Engineer: What surface does the binder cover on this target, a putative restriction endonuclease domain-containing protein from Actinomycetes?

Analyst: A largely hydrophobic stretch formed by the target's N-terminal helices and loops and the neighbouring strands. All structures and binding effects here are computed, not measured.

Engineer: The target sequence is MSETFDWSWLREVTAVPEITLDSYLDLPEDLSRQIEVEDGRIIHCESPSPSHQRISRNLVQAVLDATEKHDRDNHSCHEVNGELDVLFAEVPRFNYRRPDVVVYRCVPRDRGGCWKDKPIAGDVVVVAEVVFASTITEDLITKRKLYAKAGIPHYWIIRMAGDDGIAVSVERLRLSADQVYVSGGSAIRDRDLFAVQTSDPLEITVTWAQLDRGFPA

The starting design, a 90-residue minibinder, is GLREQLNLLERMIKKAETFKSEKDPKILEYKLMIIKFKLFRVMEEVKKKIEEAEKEELSEEEEEEVEELIKKVFKSFRELGNLILELESQ

Modelled complex:
Amino acid sequence: MSETFDWSWLREVTAVPEITLDSYLDLPEDLSRQIEVEDGRIIHCESPSPSHQRISRNLVQAVLDATEKHDRDNHSCHEVNGELDVLFAEVPRFNYRRPDVVVYRCVPRDRGGCWKDKPIAGDVVVVAEVVFASTITEDLITKRKLYAKAGIPHYWIIRMAGDDGIAVSVERLRLSADQVYVSGGSAIRDRDLFAVQTSDPLEITVTWAQLDRGFPA
Amino acid sequence: GLREQLNLLERMIKKAETFKSEKDPKILEYKLMIIKFKLFRVMEEVKKKIEEAEKEELSEEEEEEVEELIKKVFKSFRELGNLILELESQ
Repeated sequence: MSETFDWSWLREVTAVPEITLDSYLDLPEDLSRQIEVEDGRIIHCESPSPSHQRISRNLVQAVLDATEKHDRDNHSCHEVNGELDVLFAEVPRFNYRRPDVVVYRCVPRDRGGCWKDKPIAGDVVVVAEVVFASTITEDLITKRKLYAKAGIPHYWIIRMAGDDGIAVSVERLRLSADQVYVSGGSAIRDRDLFAVQTSDPLEITVTWAQLDRGFPA
Repeated sequence: GLREQLNLLERMIKKAETFKSEKDPKILEYKLMIIKFKLFRVMEEVKKKIEEAEKEELSEEEEEEVEELIKKVFKSFRELGNLILELESQ
């Protein structure tokens, strides 16, 4: 290759100031809803497809039904939301994500500060991501490492058929004592009766039909 | 591939041109941060693809195509980088 390029110049051009929680909160709301922050660096979030949103909403509803039953039986409090802001770290560098599905212990009313009414990673019991067939492996590895470092006990990966199809598999990961995810079970459409069937962290059963709600025929 | 990265760069240049009309300095600052991060990712991917192409045994025709594509990518890097610097200096 005879063509040369000044890579150090481009690296300098692409350098950005560190984003803190305070500077993030100073953003216009329309802009702040379009980003995530990784160790003080902005990550652009692309809009999900209709099928991705449909699967995520269906999963939220199915899991919410299970958590409400659990909470009544055990006098506990969980919330289930989609695309909810979760604070992973304010210091030493700001880290925040908006996972597709979050199951978290209810946030105490007396939690002060500017990140009230929303969970921190320590509140989260299950995080789930609905992934496109085109999702690259390094993006999944990065999320796995982040969630494990944050101590999130359960991480579920729901894979779509293509980039706008139905859910075809679910991989459940459980955090080990060594802070590494290990298999908690998996399900494949047309092989397994349920998309999710587990008693850990609570009794949850999700059928493929529940995830298919709103899809044609 | 390198062509996919070139197409992405060309779209990013068009997007960044629209930033010239952004009147809110805070919004402009964050738009620039987003495009800088995307450009950094493209930079890393292009470096990887060039290294891979240097290791392959390519035909003379394939080598000419890759070199021409690299020239276009480098031109787009310079164009976008200079546009970012221009926008930051306003």

We call the best design so far the template. If it acquires K71S, which way is binding predicted to move?

Analyst: Probably nowhere. Binder K71, on helix 3, rests against target E3. Serine hydrogen-bonds to that glutamate instead, while binder I70 loses touch with it. The exchange seems even, and the template stays.

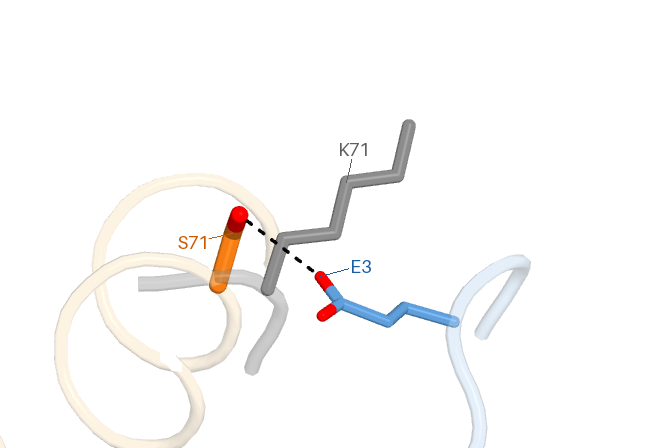
K71S beside target E3, with the old side chain gray, the new one orange and target residues blue. Each close-up shows one of several predicted models, with close polar atoms joined by dashes; the text follows the consensus of the predictions, so the two can differ.

Engineer: Is a mutant with I27M, K36S and K47Y a stronger or weaker binder?

Analyst: Far weaker, by prediction. In the template's helix 2, I27 meets target P28, K47 meets target W7, and K36 lies across target T14 and V16 while hydrogen-bonding to the A15 backbone. Serine may be too short for that job, but the mutant has no reliable bound structure, so no single change can be blamed.

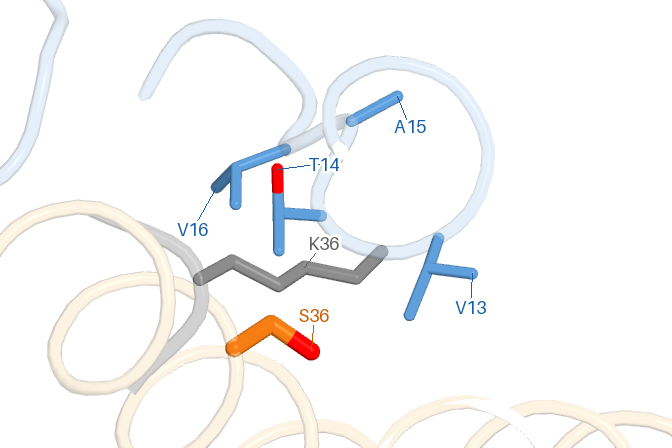
K36S with target V13, T14, A15 and V16.

Engineer: Is V66T enhancing, neutral or detrimental?

Analyst: Neutral for predicted affinity. Binder V66 touches target M1, and the similarly sized but more polar threonine makes no lasting contact. That contact at the chain's tip appears dispensable.

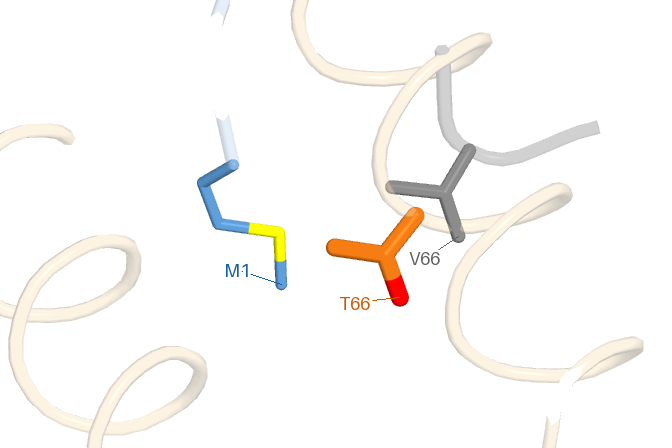
V66T near target M1.

Engineer: After F37Y, F74V and R78Y, how does binding compare with the template's?

Analyst: It is expected to be comparable. Tyrosine at binder position 37 keeps target I42 and I43. V74 retains only F5 from the target patch of E3, T4, F5 and W7, while Y78 trades a salt bridge with target E3 for contact with W9. The new ring may offset the lost one, but the template stays.

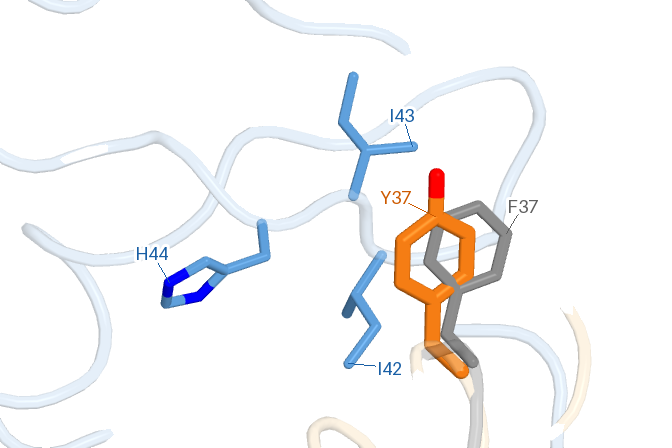
F37Y with target I42, I43 and H44.

Engineer: Suppose the template acquires Y30W and V66T. Which way does binding go?

Analyst: Upward, the predictions say. Binder Y30 hydrogen-bonds to the target's S23 backbone and touches L27 and L31. Tryptophan gives up that bond and spreads over target I19, S23, Y24 and L27, while binder K26 loses its salt bridge with target D26. Since V66T alone is neutral, the broader ring on this mostly hydrophobic patch is the likely cause. Both changes enter the template.

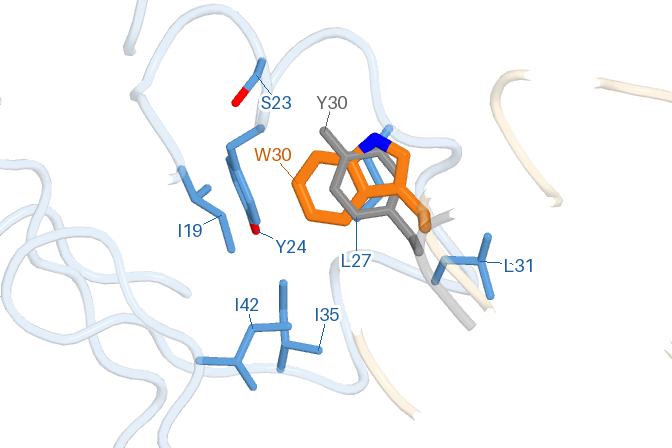
Y30W among target I19, S23, Y24, L27, L31, I35 and I42.

Engineer: Do K38R, K47E and V73I make a stronger or weaker binder?

Analyst: Neither; it is modelled about on par. Binder position 38 shifts from target C45 to H44, and position 73 has no steady contact either way. Glutamate at 47 keeps target W7 and turns a like-charge encounter with target R11 into a salt bridge. That sounds favorable, yet the combination earns no place in the template.

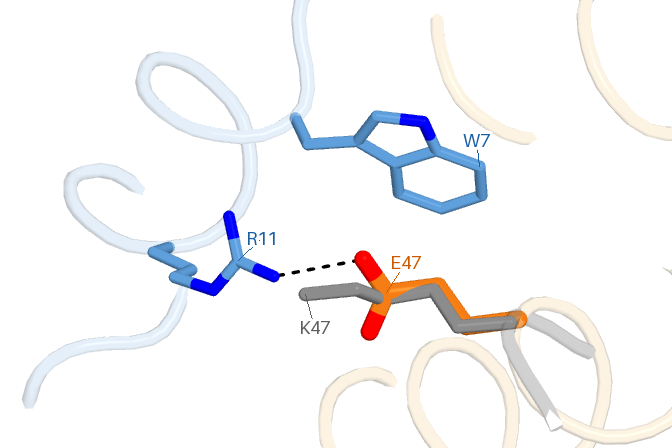
K47E with target W7 and R11.

Engineer: How would you classify K38R alone?

Analyst: As neutral in the prediction. Like the lysine, arginine lies against target C45, and it adds a hydrogen bond to that backbone. Binder K26 also regains its bridge to target D26. These exposed polar contacts may barely outcompete water, and the template keeps lysine.

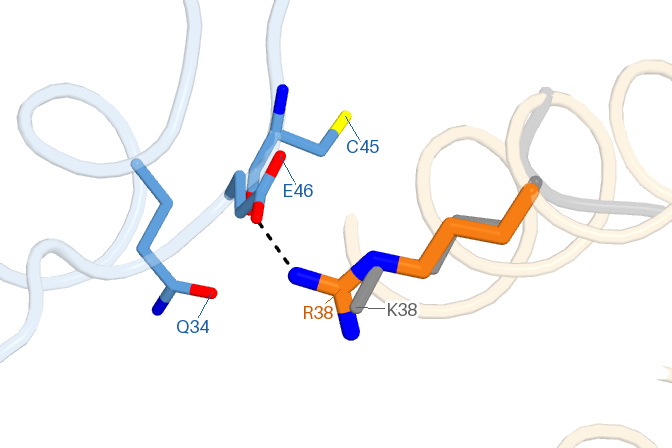
K38R with target Q34, C45 and E46.

Engineer: How does the binder compare following N82D and L85I?

Analyst: It is predicted to bind comparably. Near the end of helix 3, position 82 only grazes target W9 with either side chain. Isoleucine at 85 covers target W9 and V13 as leucine does, so the hydrophobic contact survives. Neither change is kept.

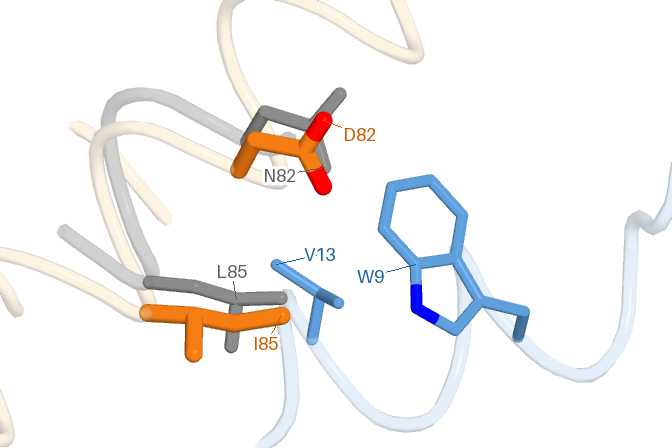
L85I and N82D with target W9 and V13.

Engineer: With W30Y, M33S and F74Y, where does binding head?

Analyst: Downward, in the model. Tyrosine at binder position 30 keeps target L27 and reaches I42, but loses I19, S23 and Y24. Binder M33 covers target V16 and P17, whereas serine only skims V16 and I42. Y74 keeps the phenylalanine's partners. Reduced hydrophobic cover at 30 and 33 is the plausible cost, though their shares cannot be separated.

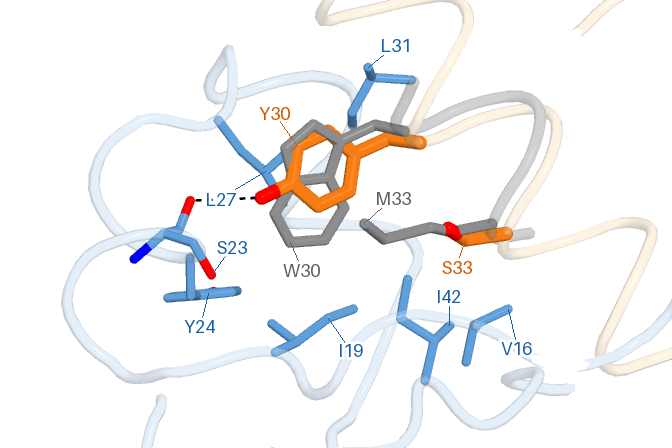
W30Y and M33S with target V16, I19, S23, Y24, L27, L31 and I42.

Engineer: Is the mutant with F37M and E54P stronger or weaker?

Analyst: Its computed binding is about level with the template's. Binder F37 spans target I42 through C45, while methionine keeps just I42 and H44. Proline at 54, ordinarily awkward in a helix, loses target M1. Neither the ring nor that terminal contact seems essential, and the template stands.

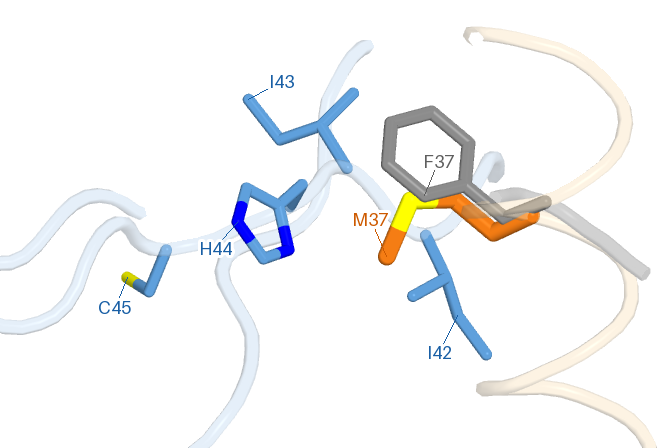
F37M with target I42, I43, H44 and C45.

Engineer: Are F37A, F40Y and K47E together enhancing, neutral or detrimental?

Analyst: Strongly enhancing, as predicted. Alanine at binder position 37 touches only target I42, Y40 keeps the phenylalanine's contact with target T14, and E47 pairs with target R11. Binder W30 also gains target P28 and L31. Removing bulk may let helix 2 settle differently while charge repulsion is relieved. But K47E also appears in an earlier neutral mutant, and no change is isolated here. All three join the template.

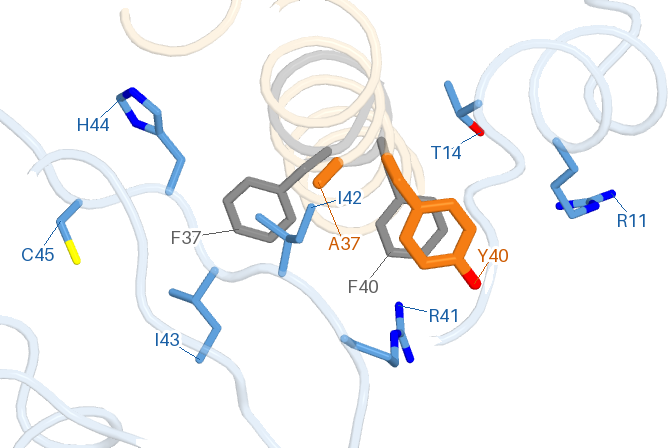
F37A and F40Y with target R11, T14, R41, I42, I43, H44 and C45.

Engineer: Following K36Q and E67R, how does it bind?

Analyst: Comparably, according to the prediction. Glutamine at binder position 36 still lies over target T14 and V16, and its backbone hydrogen bond moves from target A15 to V13. Reach and a hydrogen-bond donor may matter more than charge. Position 67 only brushes the target's N-terminus either way. The template is unchanged.

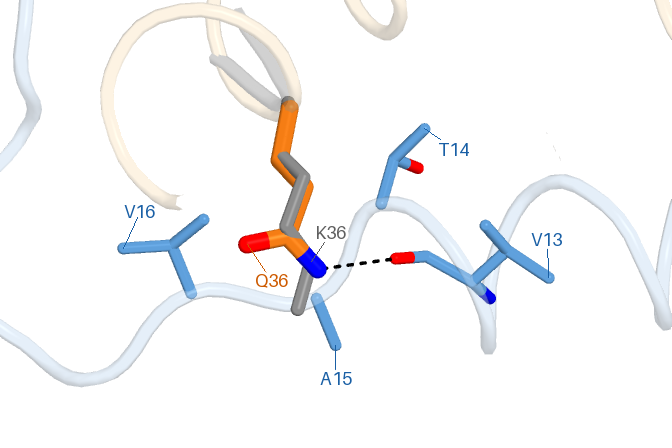
K36Q with target V13, T14, A15 and V16.

Engineer: If the template takes A37K, which way does binding move?

Analyst: Sharply downward, most likely, in the model. Both side chains touch target I42, so the contacts do not explain it. Earlier templates accommodate large uncharged residues here, which suggests a cost for burying charge against a hydrophobic strand, though the present template may also leave less room. Alanine stays.

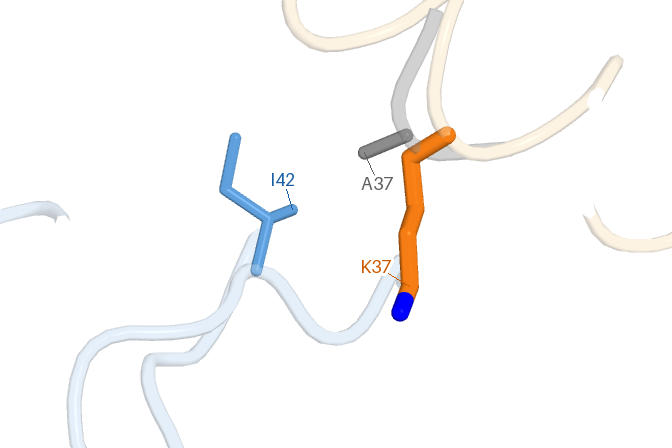
A37K beside target I42.

Engineer: Stronger or weaker with K26Y and I50W?

Analyst: Much weaker is the prediction. In the template, binder K26 just reaches target D26, and binder I50 just reaches target W7. Large rings at these ends of helix 2 might crowd the interface, but no dependable bound arrangement emerges, so the cause is unresolved.

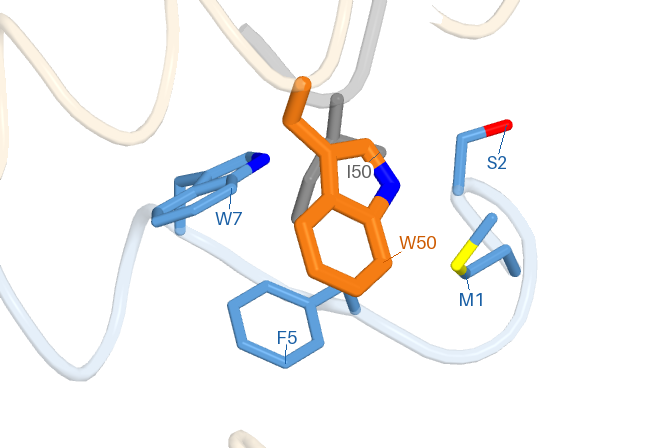
I50W with target M1, S2, F5 and W7.

Engineer: How do you classify L8I, I34T and L39E?

Analyst: As severely detrimental to predicted affinity. Binder position 8, on helix 1, makes no steady target contact. Binder I34 sits against target L31 and I35, and threonine loses L31 and only grazes I35. E39 places a carboxylate against target L10 and T14, where leucine was. Binder E45 also ends up near the like-charged target E138. Polar groups on hydrophobic surface probably hurt, though no change is isolated.

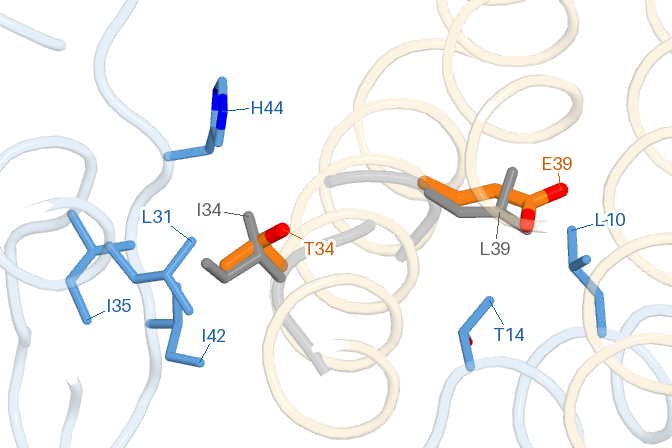
I34T and L39E with target L10, T14, L31, I35, I42 and H44.

Engineer: How does K38R compare on the present template?

Analyst: It is predicted to bind better. Binder K38 now rests on target H44, and arginine keeps that contact while adding a salt bridge to target E46. On the earlier template, the same change is neutral and forms no such bridge, so the intervening changes may have brought E46 within reach. R38 is carried forward.

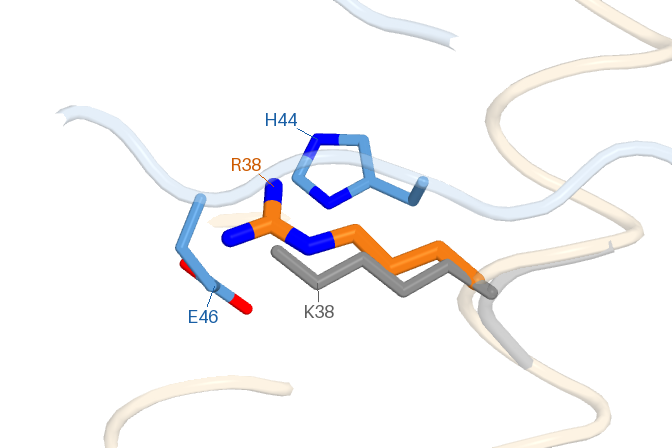
K38R with target H44 and E46.

Engineer: With K15Q, L39M and F77M, which way does binding go?

Analyst: It is expected to stay flat. Binder position 15 loses a faint contact with target Q34. M39 keeps target L10 and T14, and M77 keeps target F5, W7 and L10, although binder Y40 loses T14. Methionine apparently supplies enough hydrophobic surface at both sites. The template stays.

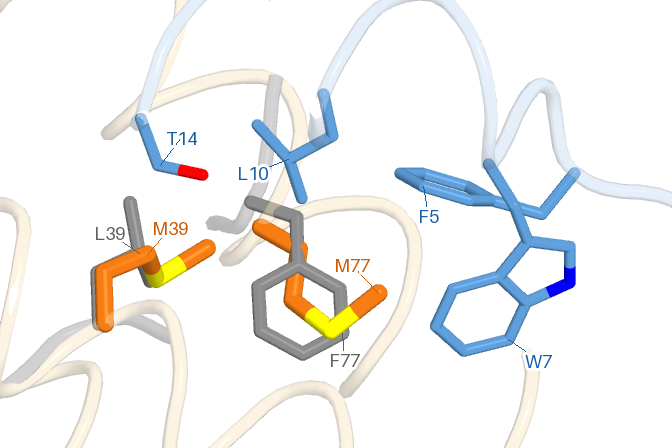
F77M and L39M with target F5, W7, L10 and T14.

Engineer: Which design is best overall?

Analyst: The one carrying Y30W, F37A, K38R, F40Y, K47E and V66T. It is predicted to bind far better than the start, with a confidently modelled interface. Its sequence is GLREQLNLLERMIKKAETFKSEKDPKILEWKLMIIKARLYRVMEEVEKKIEEAEKEELSEEEEEETEELIKKVFKSFRELGNLILELESQ

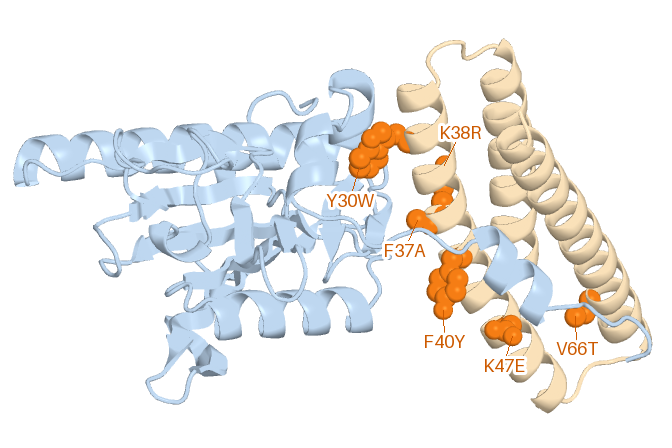
The final complex, with the target pale blue, the binder pale orange and side chains that differ from the start as orange spheres.

Engineer: So what does this target want from a binder?

Analyst: The predictions favor hydrophobic cover from helices 2 and 3. On helix 2, that means tryptophan at 30 over target L27 and P28, and nonpolar residues at 33, 34, 39 and 43 against target V16, I35, L10 and W7. On helix 3, hydrophobic residues at 74, 77, 84 and 85 cover target F5, W7, W9 and V13, with some freedom of shape.

They also favor alanine at binder position 37 together with Y40 and E47, the latter facing target R11, and in that setting R38 reaching target E46. Position 36 suits a long hydrogen-bond donor, while contacts with the target's first few residues look forgiving. Avoid lysine at 37, and be wary of polar replacements at 33, 34 and 39 or added bulk at 26 and 50, although those warnings come only from combined changes.